Designing a nanobody against a Myb-like domain-containing protein

Target, a Myb-like domain-containing protein or one domain of it: MKCKSGFSKENLETYEVDGIKYRKSNHRMIYNPEFHENHGKKWSEEDKAYLVQMRPAMKWADLSLALGRTHDVCADKYYELKKQGKLEYYKNLEA

Starting nanobody, numbered sequentially along the chain: QVQLVESGGGLVQAGGSLRLSCAASGSISYIRVMGWYRQAPGKQREVVATSIGEDTIVYADSVKGRFTISRDNDKNTVDLQMNNLKPEDTADYYCRALIKDLSGTWRWYWGQGTQVTVSS

Predicted starting complex, target first:
């Protein structure tokens, strides 16, 4: 099974700090409804503006906590907006 | 229903200190993000310092070590202690918050701003 091999097993491993689970390979918080209350919810224009405007000053982990979505979801949204050519629009949105 | 009100701005000599305060009032269930932004004439609004959740604080590089953000969840306030002020810190300072109201709806709010002028 792939989960028993070296690199694949390490990518699936987690650890806990104070009851919060993190992925060992990249130290990202595993989905947790206490911190990711907006999981699955539609992105408002204001949330997109915040993501784009604060990205230069904030690490993905900080943006994740602010927006209530996992690191991966925030990063995916950012690069989706970039691919759509919308970064400049949201950078300048007064929201 | 929710309102943010800043106070504490003014004119100060370079090297001096000011303390800004922002109070949130109204139908508030929880504040996830509460922080300070500034806008100098002709420039884009930028983050200065922000408090996220219970333990996370982010500072802009230009203010780290000089400014300290503190938050009082019982009073729903966030303060910004600004020390060793420089003329480059001259700007309108705005409080911003992400607040869940009593109906469970998350919204972003801005205060009206307070002017800080640092003279040389």
């Amino acid at each position: 099974m792939k989960c028993k091999s070296g690199f694949s097993k390490e990518n699936l491993e987690t650890y806990e700090v104070d009851g919060i689970k993190y992925r060992k390979s990249n130290h990202r918080m595993i989905y947790n409804p206490e911190f990711h209350e907006n999981h699955g919810k539609k992105w408002s224009e204001e949330d997109k503006a915040y993501l784009v405007q604060m990205r230069p000053a904030m690490k993905w982990a900080d943006l994740s906590l602010a927006l209530g979505r996992t690191h991966d979801v925030c990063a995916d949204k950012y690069y989706e907006l970039k691919k759509q050519g919308k970064l400049e629009y949201y950078k300048n949105l007064e929201a | 229903q929710v309102q943010l009100v800043e106070s504490g701005g003014g004119l100060v000599q370079a090297g001096g200190s000011l303390r800004l305060s922002c109070a949130a009032s109204g139908s508030i269930s929880y504040i996830r993000v509460m922080g300070w932004y500034r806008q100098a004439p002709g420039k884009q609004r930028e983050v200065v310092a922000t408090s996220i959740g219970e333990d996370t604080i982010v500072y802009a590089d230009s203010v780290k070590g000089r400014f300290t953000i503190s938050r009082d969840n019982d009073k729903n306030t966030v303060d910004l202690q600004m020390n060793n002020l420089k003329p480059e810190d001259t700007a309108d300072y705005y409080c911003r918050a992400l607040i869940k109201d009593l109906s469970g709806t998350w919204r972003w709010y801005w205060g009206q701003g307070t002017q800080v002028t640092v003279s040389s």

Every structure and outcome below is a computed view of the interface, not a laboratory measurement.

1. The starting nanobody is the first baseline, and it receives p.Arg32Val, p.Thr56Tyr and p.Trp108Met. Binder Arg32, in CDR1, forms a salt bridge with target Glu37, hydrogen-bonds to the target's Phe35 backbone and rests on its Ala66. Binder Thr56, in CDR2, grazes target Asp62 and Leu65, while Trp108, in CDR3, lies against target Glu46 and Tyr50 and hydrogen-bonds to target Asp47. Together the changes greatly weaken predicted binding. No reliable bound arrangement emerges, plausibly because two well-connected side chains disappear at once.

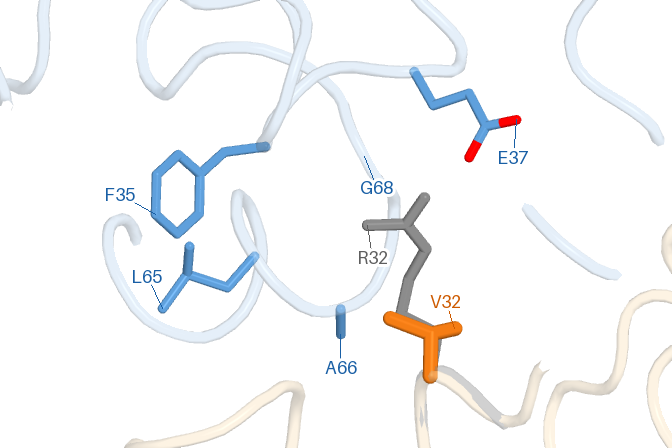
The p.Arg32Val change, overlaid on the earlier pose, with the old side chain gray, the new one orange and target residues, including Phe35, Glu37 and Ala66, blue. Here and below, any dashes link polar atoms that lie close in one sampled model; the description keeps to bonds found in a majority of the models.

2. The change p.Ile52Leu alters a CDR2 residue that sits against Asp62, Leu65 and Ala66 on a target helix. Predicted binding deteriorates. The nanobody can no longer be placed with confidence. Since the two side chains match in size and are both hydrophobic, the position of the branch probably matters.

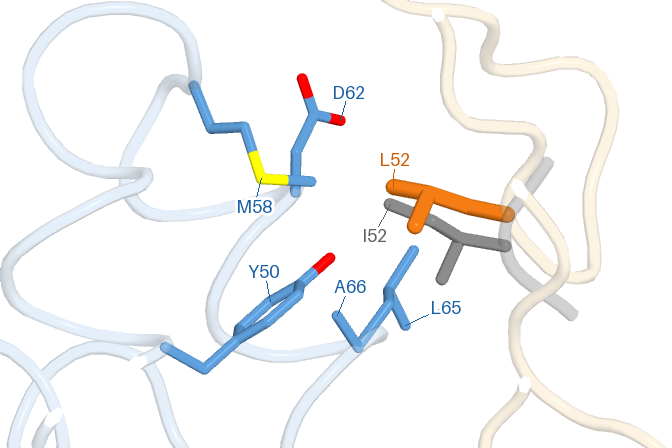
The p.Ile52Leu change beside target Met58, Asp62, Leu65 and Ala66.

3. In CDR3, p.Leu98Asn replaces a leucine that only brushes target Ala66. When it is introduced into the baseline, predicted binding improves greatly, and the change is kept. The asparagine makes the same marginal contact, while binder Arg32 trades its salt bridge to target Glu37 and its packing on target Ala66 for a hydrogen bond to that alanine's backbone. The benefit may be indirect, as these contacts do not explain its size.

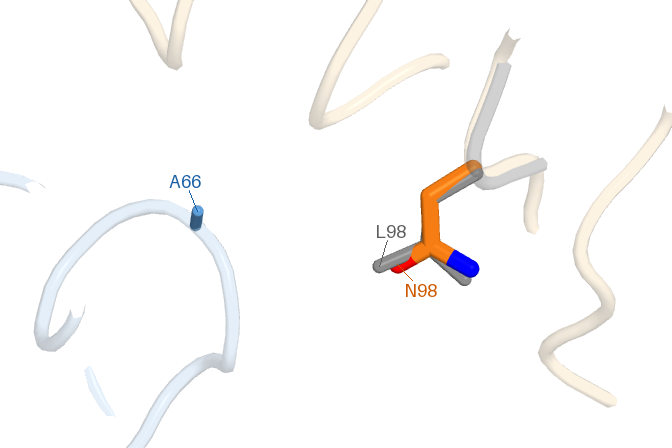
The p.Leu98Asn change beside target Ala66.

4. The change p.Gly53Leu adds a side chain at a CDR2 position with no lasting target contact. The predicted outcome is a gain, and this design becomes the baseline. Leu53 lies against target Phe35 and Leu65, and binder Thr50 now meets target Met58. The leucine probably helps by covering hydrophobic surface that glycine leaves open.

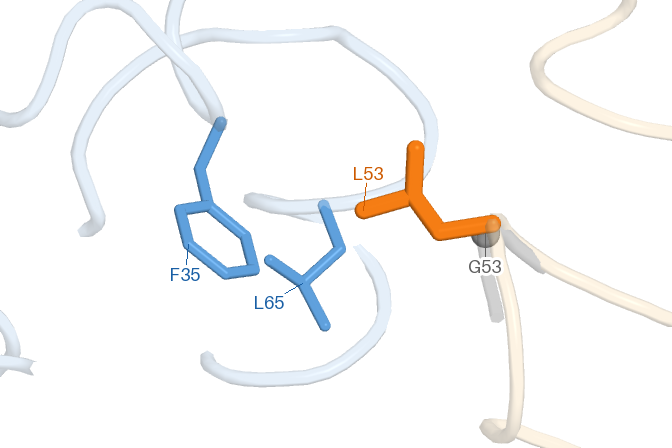
The p.Gly53Leu change beside target Phe35 and Leu65.

5. This design combines p.Thr50Asn, p.Ile52Leu and p.Leu53Thr in CDR2. Thr50 touches target Met58; Ile52 touches target Met58, Asp62, Leu65 and Ala66; and Leu53 covers target Phe35 and Leu65. The variant is predicted to be a far worse binder than the baseline. It has no dependable binding position. More polar side chains facing a largely hydrophobic patch may compound the cost already seen for Leu52.

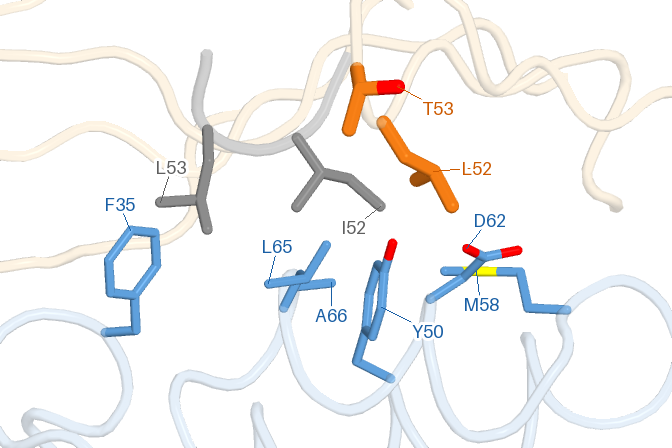
The p.Ile52Leu and p.Leu53Thr changes near target Phe35, Met58 and Leu65.

6. Next come p.Arg32Met, p.Val58Leu and p.Trp108Lys. In this baseline, binder Arg32 rests on target Gly68, CDR2 Val58 on target Asp62, and binder Trp108 engages target Glu46, Asp47 and Tyr50. The combination sharply weakens modelled binding. The complex is too uncertain to assign contacts. Losing the arginine or the indole ring is a likely cause, but the effects cannot be separated.

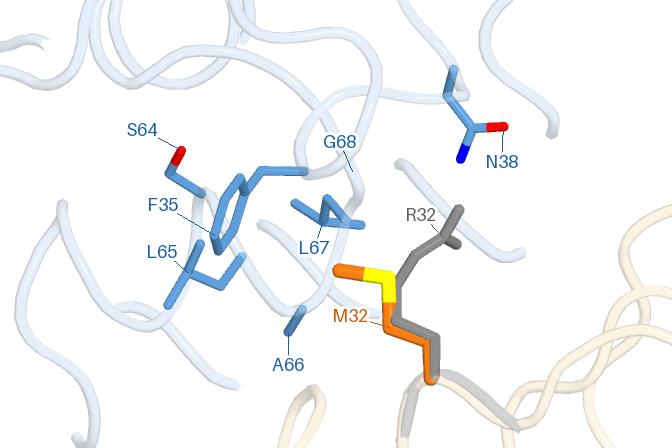
The p.Arg32Met change, overlaid on the earlier pose, near target Leu65, Ala66 and Gly68.

7. The changes p.Leu53Ile, p.Arg96Leu and p.Lys100Arg are made together. Binder Leu53 covers target Phe35 and Leu65. In CDR3, Arg96 touches target Tyr50 and hydrogen-bonds to the target's Ala95 backbone, and Lys100 forms a salt bridge with target Glu37. Computed binding deteriorates. The replacements keep these contacts except the hydrogen bond, which a leucine side chain cannot make. Binder Thr50 also leaves target Met58, and these losses may outweigh new hydrogen bonds from framework Tyr37 and Gln44 to target Tyr50 and Asn92.

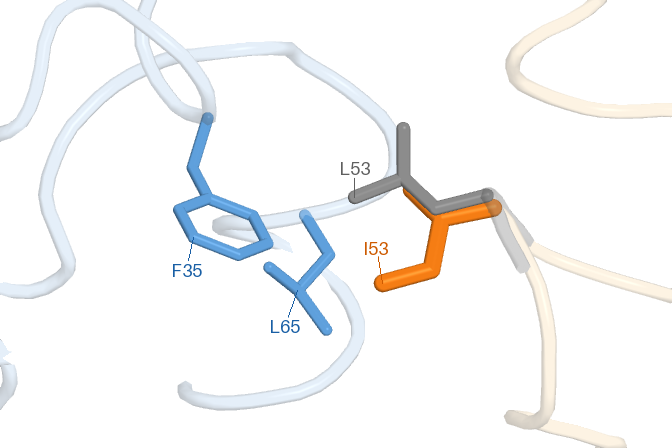
The p.Leu53Ile change beside target Phe35 and Leu65.

8. This design carries p.Ile52Val, p.Leu53Phe and p.Lys100Tyr, altering the binder's contacts with the target's Met58–Ala66 region, Phe35 and Glu37. With these in the baseline, predicted binding declines steeply. Phe53 keeps the leucine's partners, but Val52 no longer reaches target Met58 or Asp62, and Tyr100 finds no stable partner. Reduced packing and the lost salt bridge probably both contribute.

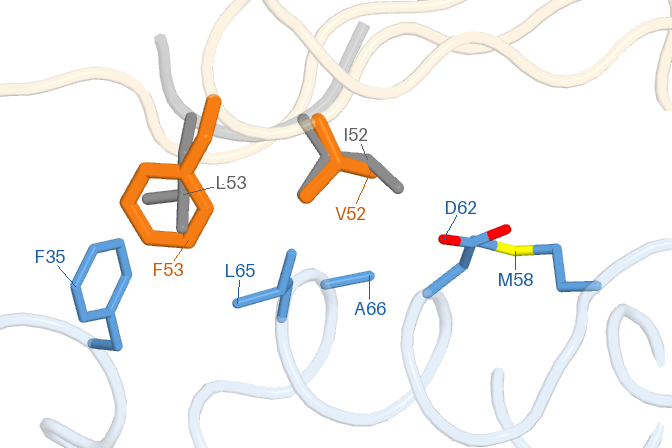
The p.Ile52Val and p.Leu53Phe changes near target Phe35, Met58, Asp62 and Leu65.

9. In CDR1, p.Val33Ala shortens a side chain that rests on target Ala66. The predicted outcome is a large loss. Ala33 makes no lasting contact, and binder Thr50 loses target Met58, although hydrogen bonds appear elsewhere. Valine's two methyl groups seem to supply a close fit that those bonds cannot replace.

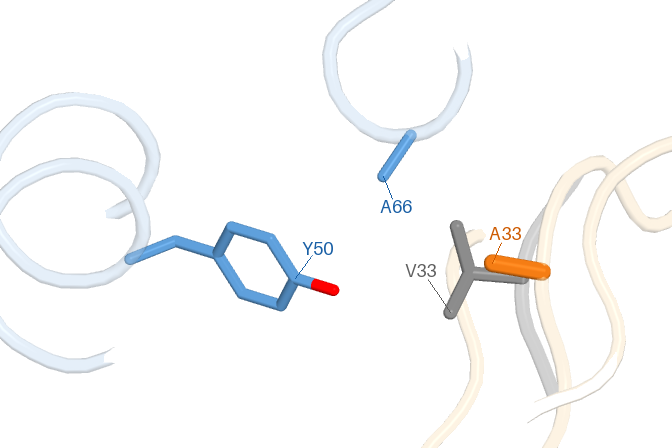
The p.Val33Ala change beside target Tyr50 and Ala66.

10. The change p.Asn98Ala removes the amide from the residue grazing target Ala66. The variant is predicted to bind about as well as the baseline, which retains Asn98. Ala98 has no steady contact, while binder Arg32 shifts from target Gly68 toward target Phe35, Glu37 and Leu65. The gain in design 3 may therefore owe more to removing leucine than to adding asparagine.

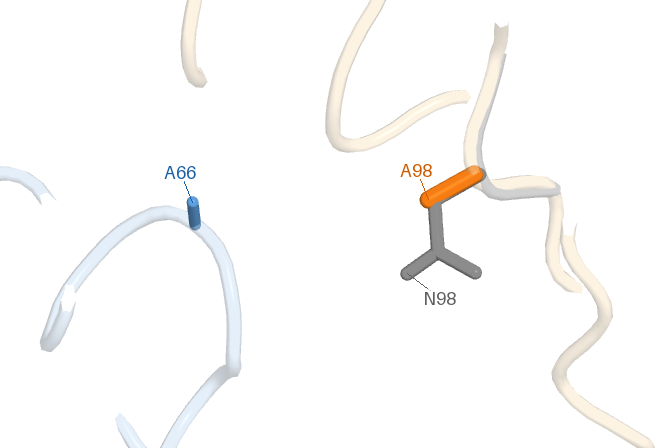
The p.Asn98Ala change beside target Ala66.

11. The change p.Leu102Tyr affects a CDR3 residue with no persistent target contact. It leaves predicted binding essentially unchanged and is not kept. Tyrosine finds no partner either, suggesting that this position lies outside the interface.

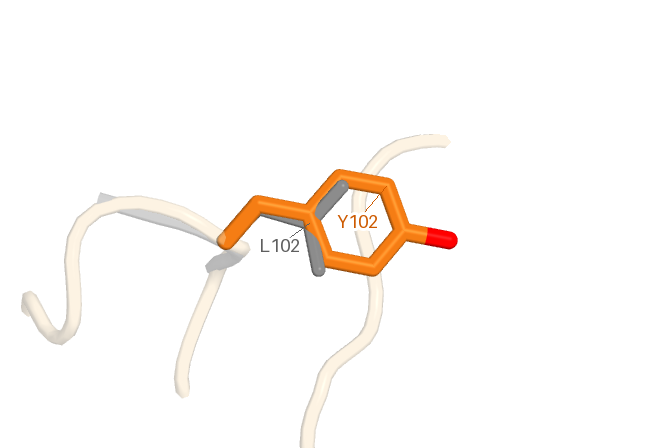
The p.Leu102Tyr change, with no target residue near enough to draw.

12. On its own, p.Arg32Tyr replaces the arginine resting on target Gly68. Modelled binding deteriorates severely. No trustworthy arrangement of the complex remains. A rigid, neutral ring probably cannot reproduce arginine's flexible reach and charge.

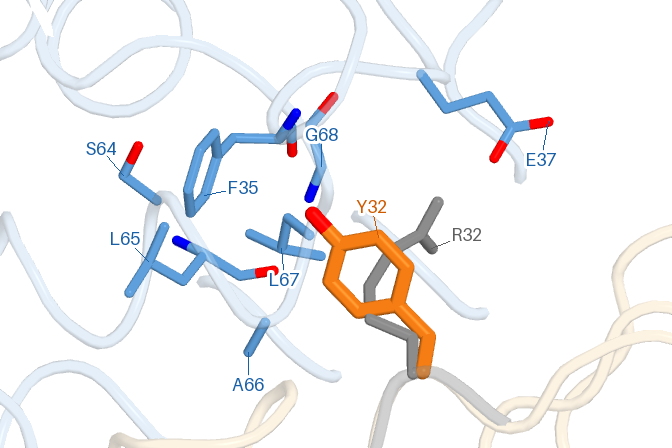
The p.Arg32Tyr change, overlaid on the earlier pose, near target Glu37, Ala66 and Gly68.

13. This design combines p.Asp55Asn, p.Arg96Lys and p.Trp106Pro. CDR2 Asp55 has no steady contact, binder Arg96 engages target Tyr50 and Ala95, and CDR3 Trp106 lies against target Glu37. When the three are introduced, predicted binding improves, and all are carried forward. Asn55 remains without a partner, Lys96 keeps only the backbone hydrogen bond to target Ala95, and Pro106 just skims target Glu37 and Asn38. Binder Arg32 leaves target Gly68, gaining a salt bridge to target Glu37 and a hydrogen bond to the target's Leu65 backbone. Removing a bulky ring may make room for the arginine, and shedding a negative charge may suit this acidic site, but no single change can be credited.

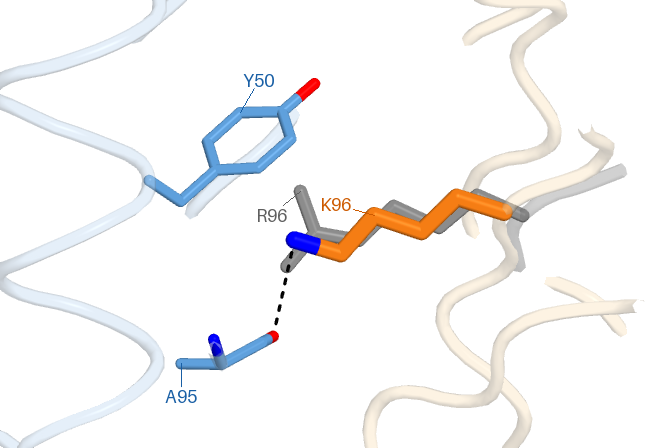
The p.Arg96Lys change beside target Tyr50 and Ala95.

14. The next changes are p.Arg32Glu, p.Thr50Phe and p.Trp108Tyr. Binder Arg32 now engages target Glu37 and the backbone of target Leu65 and Ala66. Binder Thr50 touches target Met58, and binder Trp108 meets target Glu46, Asp47 and Tyr50. Against the baseline, the computed outcome is a large loss. The binding position is unresolved. Repulsion between the new glutamate and target Glu37 is plausible, though either other change could contribute.

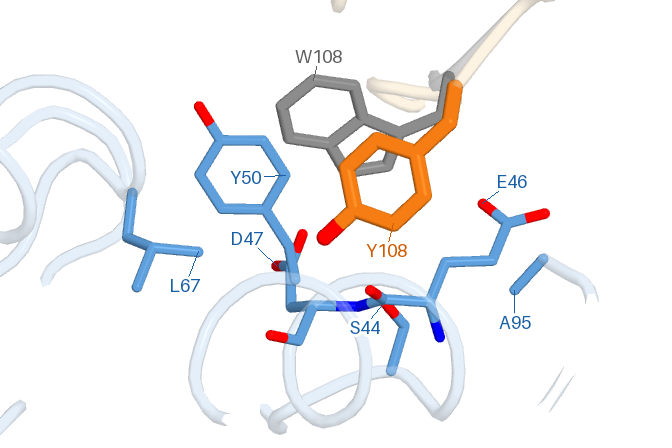
The p.Trp108Tyr change, overlaid on the earlier pose, near target Glu46, Asp47 and Tyr50.

15. The change p.Ile52Tyr puts an aromatic ring where isoleucine meets target Met58, Asp62, Leu65 and Ala66. The variant is predicted to be a much poorer binder than the baseline. It cannot be placed reliably, probably because tyrosine is too bulky for the space against the helix.

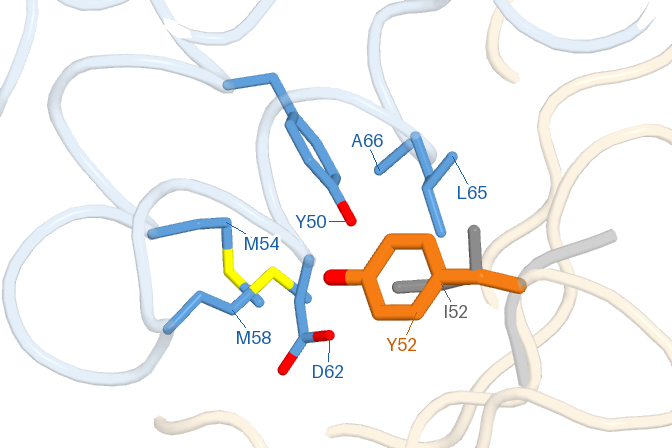
The p.Ile52Tyr change, overlaid on the earlier pose, near target Met58, Asp62, Leu65 and Ala66.

16. With p.Arg32Asn, a short amide replaces the side chain linking target Glu37 to the backbone of target Leu65 and Ala66. This greatly weakens predicted binding. No well-defined complex results. Asparagine can form hydrogen bonds, but presumably this position also needs length and positive charge.

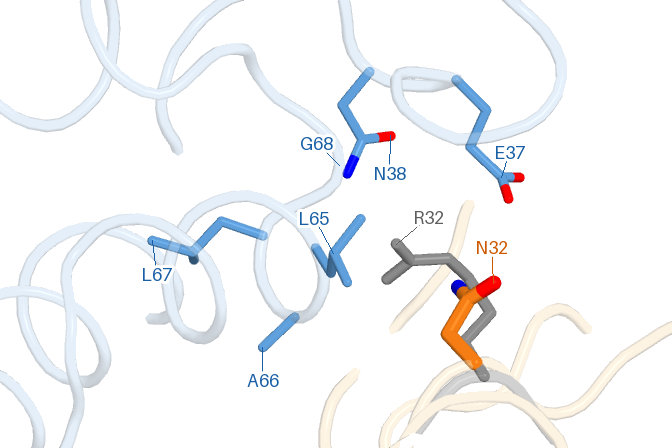
The p.Arg32Asn change, overlaid on the earlier pose, near target Glu37, Leu65 and Ala66.

17. The change p.Ile52Phe places a nonpolar ring at the position touching target Met58, Asp62, Leu65 and Ala66. Predicted binding deteriorates sharply. Phe52 keeps all of these but Met58. Binder Arg32 loses its salt bridge, binder Val47 and Thr50 lose target Met54 and Met58, and binder Glu54 approaches the like-charged target Glu34. Despite some new contacts, the ring appears to push the interface out of register.

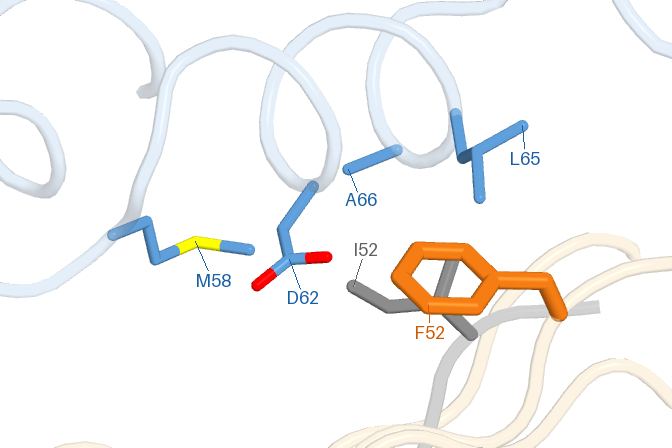
The p.Ile52Phe change beside target Met58, Asp62, Leu65 and Ala66.

18. The change p.Ile52Ser sets a small polar residue against the same target patch. When it enters the baseline, predicted binding declines greatly. The nanobody's placement becomes uncertain, probably because serine cannot fill the hydrophobic space that isoleucine occupies.

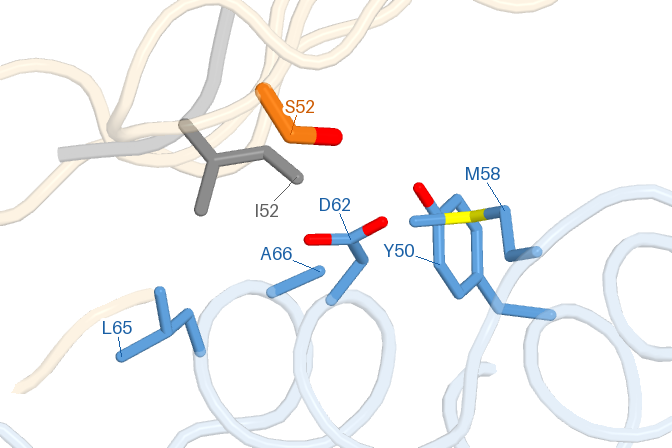
The p.Ile52Ser change beside target Met58, Asp62, Leu65 and Ala66.

The best overall is design 13, which carries p.Gly53Leu, p.Asp55Asn, p.Arg96Lys, p.Leu98Asn and p.Trp106Pro and is predicted to bind far better than the starting nanobody.

Its sequence: QVQLVESGGGLVQAGGSLRLSCAASGSISYIRVMGWYRQAPGKQREVVATSILENTIVYADSVKGRFTISRDNDKNTVDLQMNNLKPEDTADYYCKANIKDLSGTPRWYWGQGTQVTVSS

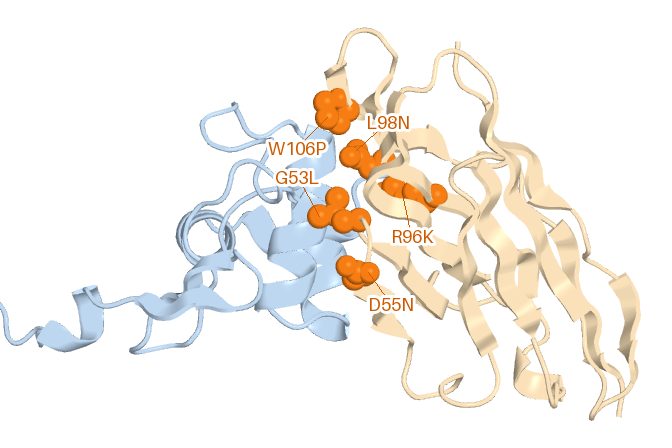
The whole final complex, with the target pale blue, the binder pale orange and side chains that differ from the start as orange spheres.

The predictions favor a closely fitted hydrophobic center against target Phe35, Met58, Leu65 and Ala66, supplied by binder Val33, Ile52 and Leu53. Shape appears decisive at position 52, where larger, smaller and differently branched replacements all fare worse. Framework Tyr37 and Val47 extend this surface onto target Met54.

Around that center, they favor positive charge facing target Glu37, from binder Arg32 and Lys100, with the arginine also bonding to target backbone. Binder Trp108 provides an aromatic surface and a hydrogen bond to target Asp47, while binder Lys96 and Trp110 bond to the backbone of target Ala95. The evidence for positions 96, 100 and 108 is less direct, since they change only in combinations. The predictions argue against replacing binder Arg32 or Ile52, trimming Val33, or returning to glycine at 53 or to leucine at 98, where asparagine and alanine serve about equally well.